# Nanobody mutants against bacterial ribonuclease HII

A tyrosine on a helix, next to a strand lined with hydrophobic side chains, marks this site on bacterial ribonuclease HII, an enzyme that cleaves RNA in RNA–DNA hybrids. All structures and outcomes here are computed: they describe predicted interface quality, and no experiment supports them.

Target sequence: MLASRKRDNTKVIAGVDEAGRGSLLGPVVAAAVIMDNALLARPDIRDSKSIGPSARERVFEFIYRNATSISVGVVSHRFIDRYNILNASLEAMKKAVLGLFPQPELVLVDGIHKIPLSIPQECIKKGDKLNKLISAASIVAKVYRDRIMLAYHNDYPVYNLAKNKGYPTKEHLRMLREHGPCSLHRYTFKGVRVNGQAH

Starting nanobody: EVQLVESGGGVVQPGGSLRLSCAASGSSFLLLNMYWYRQAAGIERELIATINLVGFAKYVDSVKGRFTISRDNSENTMYLQMNSLRAEDTGLYYCAADTQDTDAPPLYWGQGTLVTVSS

Here is the predicted structure of the unmutated complex.
């Protein structure tokens, strides 16, 4: 008879989400968060898209100060072009989870696809809206990606990345037609290629 | 290519404090995981503190509670605040970084800055 291990009744659980999947430019960013459920009971911990930028920064600061562990995984536009956006998102999530300490015993993943890890996982469709730990991860991923886009705006101001975050707004698409893509653009994404699909 | 330049090393008495800096250039600072290592004479270089992309820090037990790693993204600089210094903290302190590019580039290293804790 195998002896059962004695455990603390508290399971180490992480929430994971990504940001930037639909952008024409720059990386996809995933975040993984381990945080006490009691600290997650705040009404302002919600999916990142439903709160404004200044509120997102304040909630990020709370998560940063109170989480047991936070990790971010960043996957470049070059990886996205080579391996597609789904695999890039899953790779970013893998990097985020592997950077956590302690290692989680269960990972709650936003979406329907498992991360390529052996750690037990629960995929939650629309998990950023349905699960507070995934909501916290969505905020971290969004805040961090937005900071990266602001830095890229300083390098490539013509695309107005500080505002559009690389997404295919009317303004961004117009600048692509007038100036062409830059080295950070995802060349396999529709609307970016100059020689195949230019208007 | 990331370039890392350490500064702030010096001579200090036991119980004293020093603040080390690591200025980064050549790549986006926001994409760097950053590390402090130290090397005492005749010993292998050891990791003592890490700070990830979001600023979340970890320490080895021998420095925990005495050393604080931090980063300032607006200055492209990582810091190590060293308090309550002991003779065993003497050594060459190195800044290191990696990028989270999926092609997993090698760890980048600074030149080191010398910390001497002596009476």
């Amino acid at each position: 008879m195998l002896a059962s291990r004695k455990r603390d009744n508290t399971k180490v659980i992480a929430g994971v989400d990504e940001a930037g999947r639909g952008s024409l430019l720059g990386p996809v960013v995933a975040a993984a968060v381990i945080m006490d459920n009691a600290l997650l009971a705040r009404p302002d911990i919600r999916d990142s898209k439903s709160i404004g930028p200044s509120a997102r920064e304040r909630v990020f600061e709370f998560i940063y100060r109170n989480a047991t562990s936070i990790s971010v995984g960043v996957v470049s536009h070059r990886f996205i072009d080579r391996y597609n956006i789904l695999n890039a998102s899953l790779e970013a999530m893998k990097k985020a989870v592997l950077g956590l300490f302690p290692q989680p015993e269960l990972v709650l993943v936003d979406g329907i696809h498992k991360i390529p890890l052996s750690i037990p996982q629960e995929c939650i469709k629309k998990g950023d809206k349905l699960n507070k730990l995934i909501s916290a991860a969505s905020i971290v991923a969004k805040v961090y990606r937005d900071r990266i886009m602001l830095a890229y705006h300083n390098d490539y101001p013509v695309y107005n990345l500080a505002k559009n975050k690389g997404y295919p707004t009317k303004e961004h698409l117009r600048m692509l037609r007038e100036h062409g893509p830059c080295s950070l653009h995802r060349y396999t994404f529709k609307g970016v290629r100059v020689n195949g699909q230019a208007h | 290519e990331v370039q890392l330049v350490e500064s702030g090393g010096g001579v200090v008495q036991p119980g004293g404090s020093l603040r080390l800096s690591c200025a980064a250039s050549g790549s986006s600072f926001l994409l760097l995981n950053m590390y402090w290592y130290r090397q005492a004479a005749g010993i292998e270089r050891e990791l003592i503190a890490t700070i990830n992309l979001v600023g979340f820090a970890k320490y080895v037990d021998s420095v925990k509670g005495r050393f604080t790693i931090s980063r300032d993204n607006s200055e492209n600089t990582m810091y190590l605040q060293m308090n309550s210094l002991r003779a065993e903290d003497t050594g060459l302190y190195y800044c290191a970084a990696d990028t989270q590019d999926t092609d997993a580039p090698p760890l980048y290293w600074g030149q080191g800055t010398l910390v001497t804790v002596s009476s």

Numbering is sequential along each chain and follows no antibody scheme. The tyrosine is the target's Tyr144, which hydrogen-bonds to the backbone of the nanobody's Leu30 in CDR1 and Leu53 in CDR2. CDR2 also covers the target's strand from Thr68 to Val74, while CDR3 reaches its Arg78, Phe79 and Lys95. Each mutant is built on and compared with the baseline, the best design so far.

## 1. L53V

L53V scores below the starting design. In CDR2, Leu53 lies against the target's Val72, Val74 and Tyr144. The mutant has no reliable pose, but the shorter, β-branched valine probably fills this hydrophobic gap between strand and helix less well.

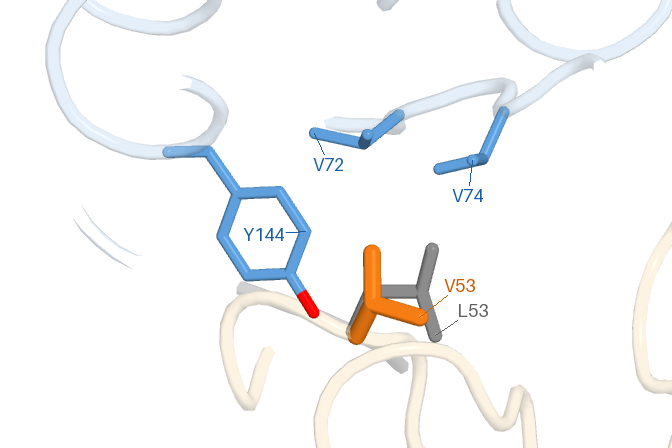
L53V, with the old side chain in gray, the new one in orange, and the target's Val72, Val74 and Tyr144 in blue. The close-ups each come from a single predicted structure, whose polar contacts are dashed; the discussion ignores those that don't recur across predictions.

## 2. L31G/G55M

With L31G/G55M, predicted affinity is far lower. Leu31 in CDR1 normally touches the target's Val74, and the backbone of Gly55 in CDR2 hydrogen-bonds to its Tyr64. One mutation removes a hydrophobic side chain and the other adds bulk at a close approach. Either could explain why no convincing complex emerges.

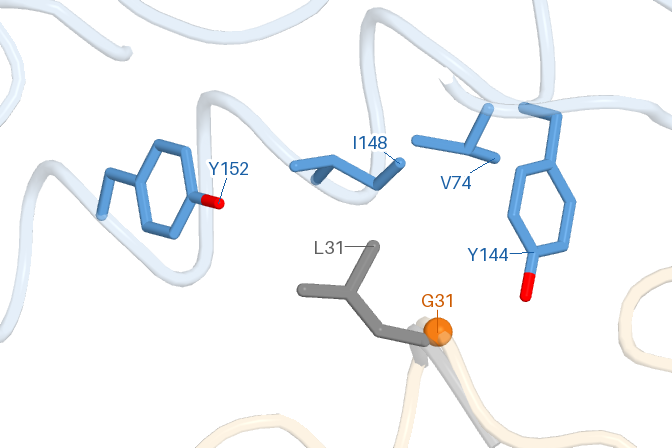
L31G, laid onto the baseline pose, near the target's Val74, Tyr144, Ile148 and Tyr152.

## 3. T102D

T102D is predicted to bind better and becomes the baseline. In CDR3, Thr102 simply rests on the target's Phe79. Aspartate keeps that contact and adds hydrogen bonds to the target's Ser76 and Phe79 backbone, suggesting that this spot suits a strong acceptor. The gain comes although the nanobody's Gln100 loses its backbone hydrogen bond to the target's Lys95.

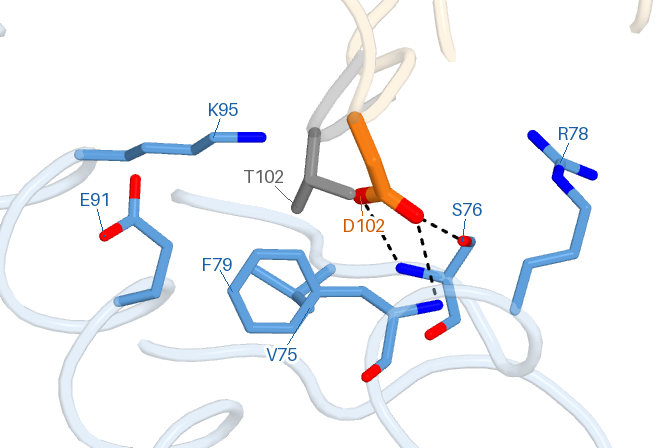
T102D among the target's Ser76, Arg78, Phe79 and Lys95.

## 4. L31I/V54E

The modelled interface deteriorates sharply with L31I/V54E. In the baseline, Leu31 contacts the target's Val74 and Ile148, and Val54 of CDR2 sits among its Ile70, Val72 and Tyr144. Burying a carboxylate there would probably be costly, though the mutant's pose is uncertain and the isoleucine may share the blame.

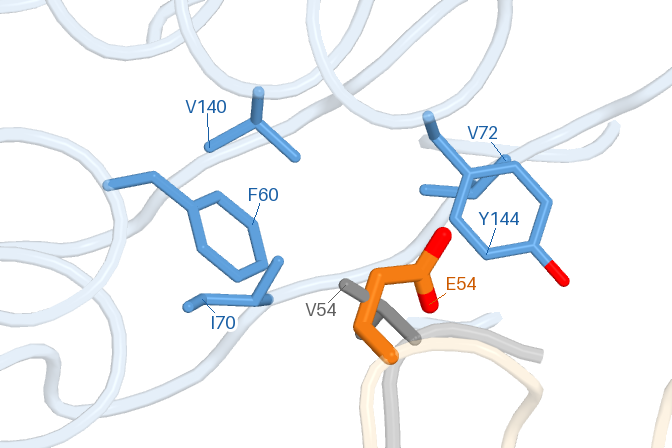
V54E, superimposed on the baseline pose, with the target's Phe60, Ile70, Val72 and Tyr144.

## 5. L30I/Q100N

L30I/Q100N scores below the baseline. Leu30 normally bonds through its backbone to the target's Tyr144, while Gln100 hydrogen-bonds to the target's Val72 backbone and leans on Val74. Both mutations preserve chemistry but alter shape. The mutant cannot be placed with confidence, and this pairing does not separate their effects.

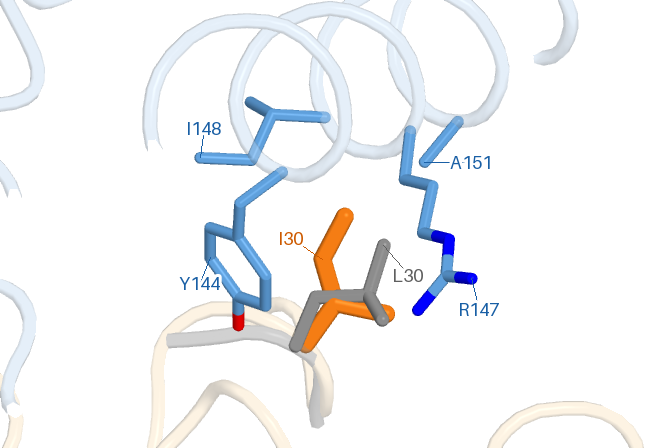
L30I beside the target's Tyr144, Arg147, Ile148 and Ala151.

## 6. L30V

L30V is predicted to bind worse. Valine could in principle keep the backbone hydrogen bond to the target's Tyr144, so that contact does not explain the result, and no dependable pose is available. Branching next to the backbone may disturb how CDR1 meets the helix.

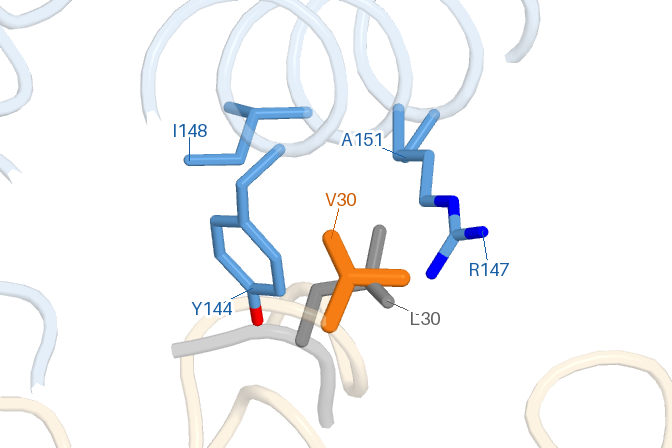
L30V facing the target's Tyr144, Arg147 and Ile148.

## 7. L31H/F56I

Predicted affinity is much lower for L31H/F56I. The baseline's Phe56, in CDR2, spreads over the target's Tyr64, Thr68, Ser69 and Ile70. Isoleucine lacks that flat ring, and histidine at 31 brings polarity toward the target's Val74 and Ile148. Both are plausible costs, but the mutant's placement is too uncertain to tell.

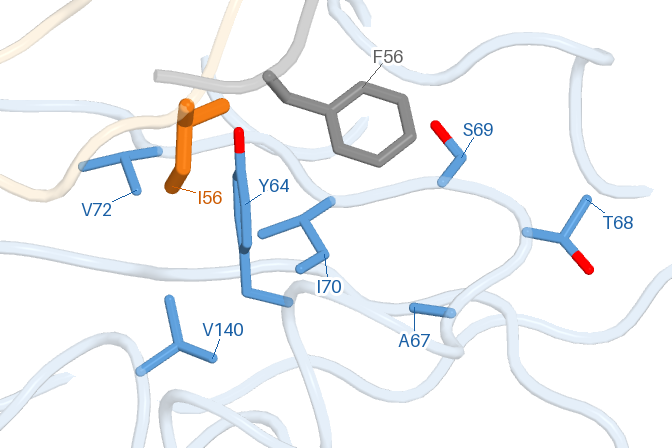
F56I with the target's Tyr64, Thr68, Ser69 and Ile70.

## 8. Q100N

On its own, Q100N scores far below the baseline, a larger drop than it shows together with L30I. Glutamine reaches the target's Val72 backbone, whereas the asparagine mutant yields no trustworthy pose. An amide held one methylene shorter may be stranded in the interface without a hydrogen-bond partner.

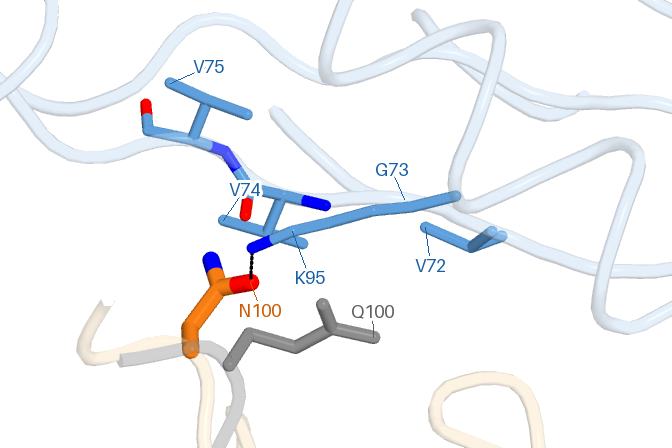
Q100N near the target's Val72, Gly73, Val74 and Lys95.

## 9. G55L

G55L is predicted to bind much worse. Gly55 brings the CDR2 backbone within hydrogen-bonding distance of the target's Tyr64, and with leucine the complex is no longer well defined. Glycine may matter for its small size, or for backbone angles that other residues adopt poorly.

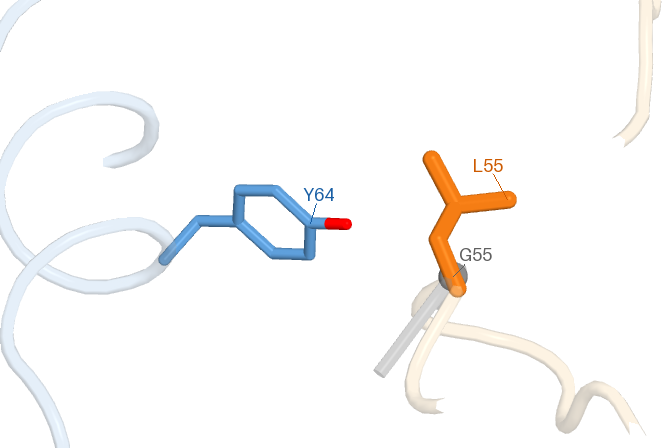
G55L next to the target's Tyr64.

## 10. G55K/D101E

With G55K/D101E, the modelled interface deteriorates severely. Lysine replaces the glycine beside the target's Tyr64, and glutamate lengthens the CDR3 side chain that forms a salt bridge with its Arg78. No reliable pose results. Given G55L, losing glycine could be enough, but D101E is not tested alone.

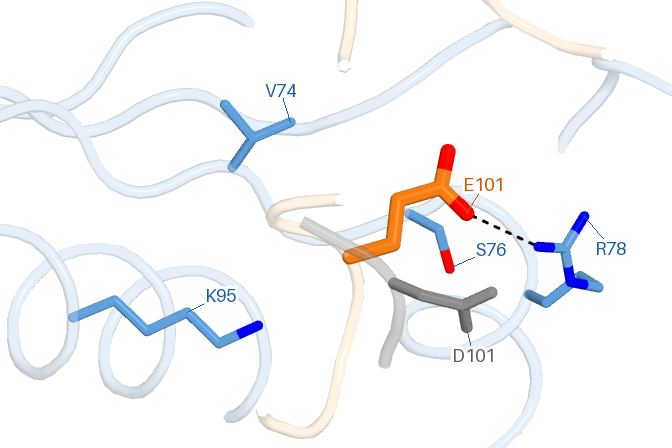
D101E with the target's Val74, Ser76, Arg78 and Lys95.

## 11. L31M/D102T

L31M/D102T has lower predicted affinity. Met31 only grazes the target's Val74, Ile148 and Tyr152. Thr102 gives up the aspartate's hydrogen bonds to the target's Ser76 and Phe79 and just brushes Lys95. Undoing T102D probably accounts for some of the loss, leaving methionine's share unclear.

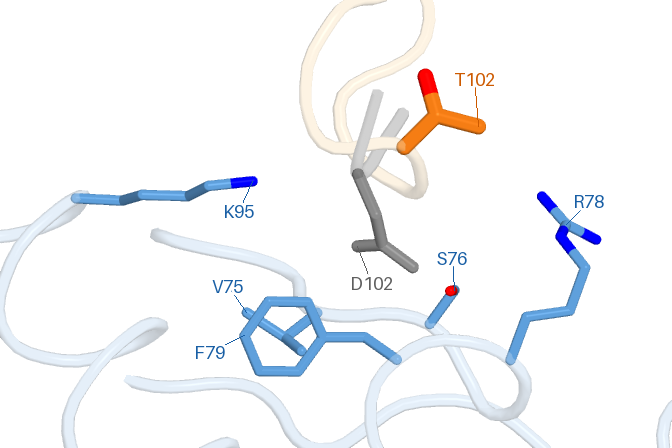
D102T near the target's Ser76, Arg78, Phe79 and Lys95.

## 12. V54Q

V54Q falls far below the baseline in score. Glutamine puts a longer, polar side chain where valine nestles against the target's Ile70, Val72 and Tyr144, and the mutant finds no convincing fit. Taken with the V54E pair, this suggests that the patch tolerates polar groups poorly, charged or not.

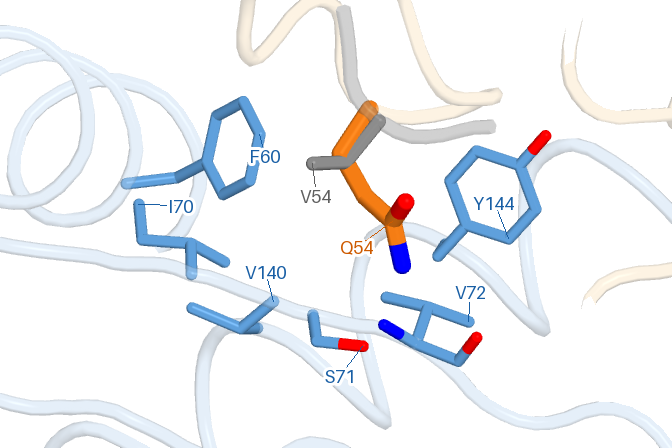
V54Q, overlaid on the baseline pose, among the target's Phe60, Ile70, Val72 and Tyr144.

## 13. V54L/D102G

V54L/D102G is predicted to bind worse. Leu54 keeps the target's Tyr144 but trades Ile70 and Val72 for Phe60 and Arg147, while Gly102 makes only glancing contact with its Val74 and Ser76.

The nanobody shifts, and its Leu30, Asn52 and Lys58 lose their respective links to the target's Tyr144, Ile70 and Phe101. The larger leucine may push CDR2 off the strand, or removing aspartate may loosen CDR3.

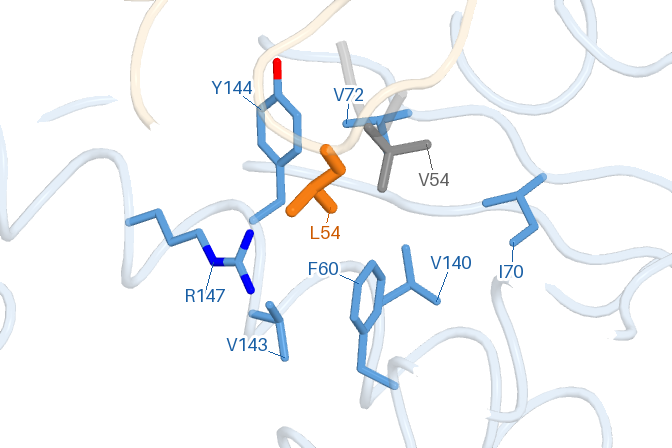
V54L with the target's Phe60, Ile70, Val72, Tyr144 and Arg147.

## 14. S28Y

With S28Y, the modelled interface improves greatly, and the mutation joins T102D in the baseline. Ser28 in CDR1 has no lasting contact with the target. Tyrosine lies against the target's Ala151, Tyr152 and Asp155 and hydrogen-bonds to Asp155. Its ring and hydroxyl seem well matched to this partly nonpolar, partly acidic stretch of helix.

In CDR3, Gln100 also regains its backbone hydrogen bond to the target's Lys95, and Asp102 forms a salt bridge with the same lysine.

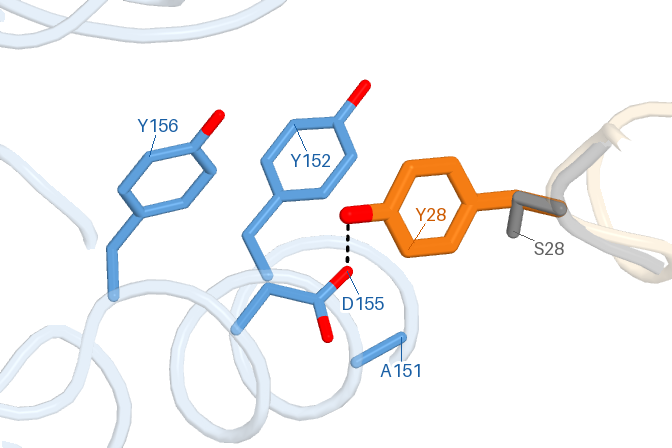
S28Y beside the target's Ala151, Tyr152, Asp155 and Tyr156.

## 15. N52M

N52M lowers predicted affinity. Asn52 in CDR2 hydrogen-bonds to the backbone of the target's Ile70, whereas methionine lacks the amide and makes no stable contact. The nanobody's Leu30, Leu53 and Val54 gain some packing, but Leu31 and Lys58 lose contacts, and Gln100 loses a hydrogen bond to the target's Val74 backbone. Asparagine probably helps align the nanobody along the strand.

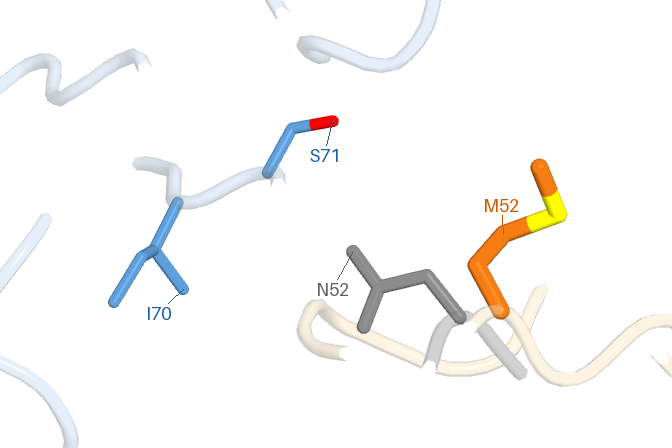
N52M opposite the target's Ile70 and Ser71.

## 16. Y28R/L31F

Y28R/L31F scores far below the baseline. Arg28 forms a salt bridge with the target's Asp155 and still touches Tyr152, but leaves Ala151. Phe31 keeps leucine's partners and adds the target's Tyr152, and CDR2 gains contacts with its Tyr64 and Thr68.

These contacts do not explain so large a drop. Losing the ring at 28 or crowding at 31 could each contribute.

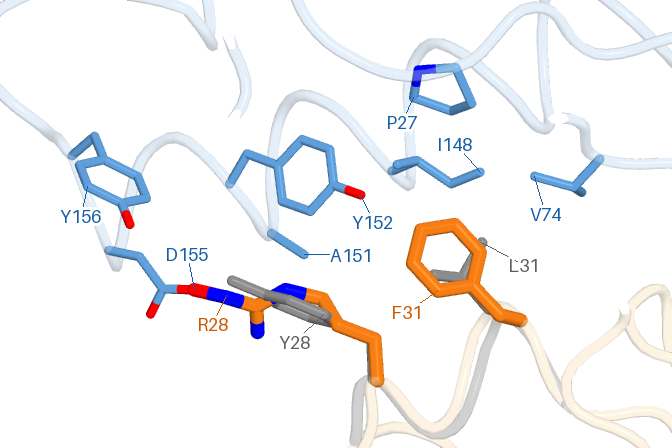
Y28R/L31F with the target's Val74, Ile148, Ala151, Tyr152 and Asp155.

## 17. Q100W

Q100W is predicted to bind far worse. Tryptophan still rests on the target's Val74, but the hydrogen bonds to that residue's backbone and to Lys95 disappear. The nanobody's Phe56 also loses touch with the target's Tyr64. The indole may be too bulky for CDR3 to settle against the strand.

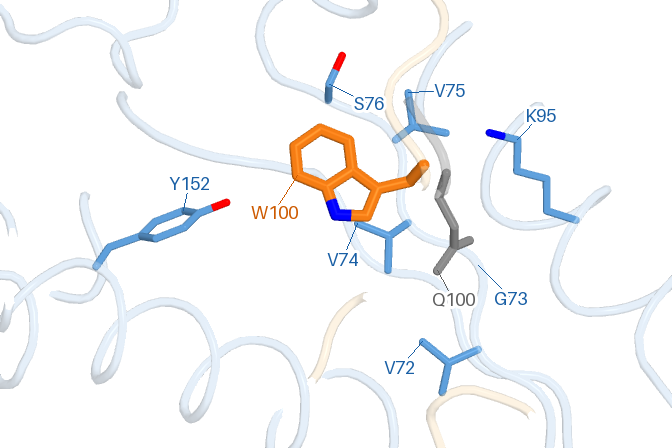
Q100W near the target's Val72, Val74, Lys95 and Tyr152.

## 18. K58R/Q100A

K58R/Q100A has higher predicted affinity, and both mutations are kept. In CDR2, Arg58 lies against the target's Phe101 as lysine did. Ala100 gives up glutamine's contacts with the target's Val74 but retains the backbone hydrogen bond to Lys95. The nanobody's Asp101 now touches Val74 and loses its salt bridge to the target's Arg78, while Asp102 leaves the target's Phe79 and Lys95 and pairs with Arg78.

The contacts offer no clear reason for the gain, and neither mutation is isolated. Alanine may let CDR3 settle with no polar group to satisfy, or arginine's flat guanidinium may suit the aromatic ring better.

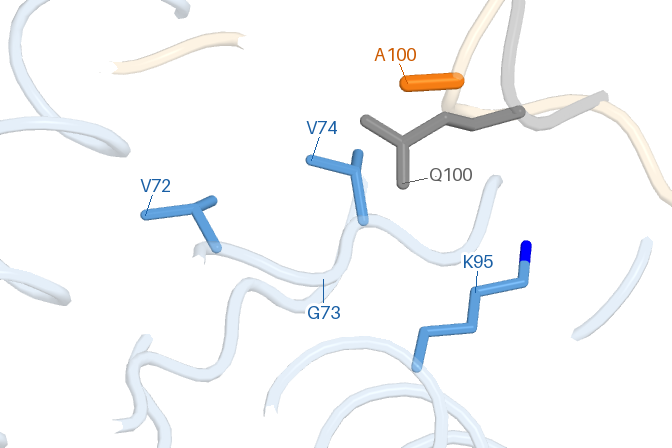
Q100A with the target's Val72, Gly73, Val74 and Lys95.

## What this target wants from a binder

The best design is mutant 18, which carries S28Y/K58R/Q100A/T102D. It scores far above the starting nanobody, and its interface is predicted with confidence.

Final sequence: EVQLVESGGGVVQPGGSLRLSCAASGSYFLLLNMYWYRQAAGIERELIATINLVGFARYVDSVKGRFTISRDNSENTMYLQMNSLRAEDTGLYYCAADTADDDAPPLYWGQGTLVTVSS

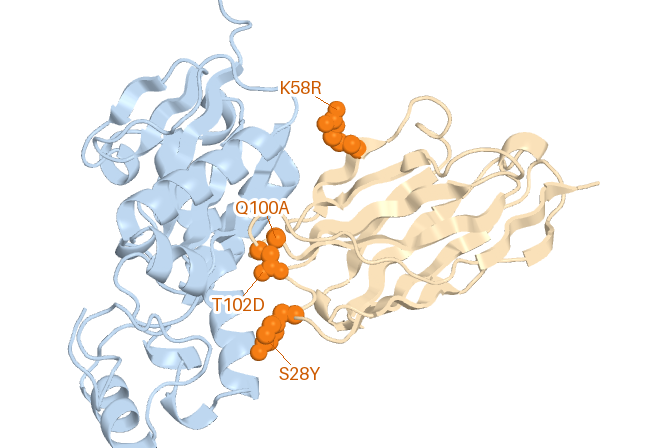
The whole final complex, with the target in pale blue, the nanobody in pale orange, and the side chains that differ from the start as orange spheres.

The predictions favor a hydrophobic core of leucines at nanobody positions 30, 31 and 53 and valine at 54, covering the target's Ile70, Val72, Val74, Tyr144 and Ile148. Beside it, they favor Asn52 for its hydrogen bond to the strand, and glycine at 55, even though that residue has no steady contact in the final model. Phe56 covers the start of the strand, although the evidence for it, as for Leu31, comes only from double mutants.

At the edges, the models prefer tyrosine at 28 against the helix bearing the target's Asp155, and aspartate at 102 near the target's Ser76 and Arg78. Arg58 and Ala100 are favored as a pair.

The predictions argue against shortening Leu30 or Leu53 to valine, polar side chains at 54, bulk at 55, methionine at 52, and asparagine or tryptophan at 100.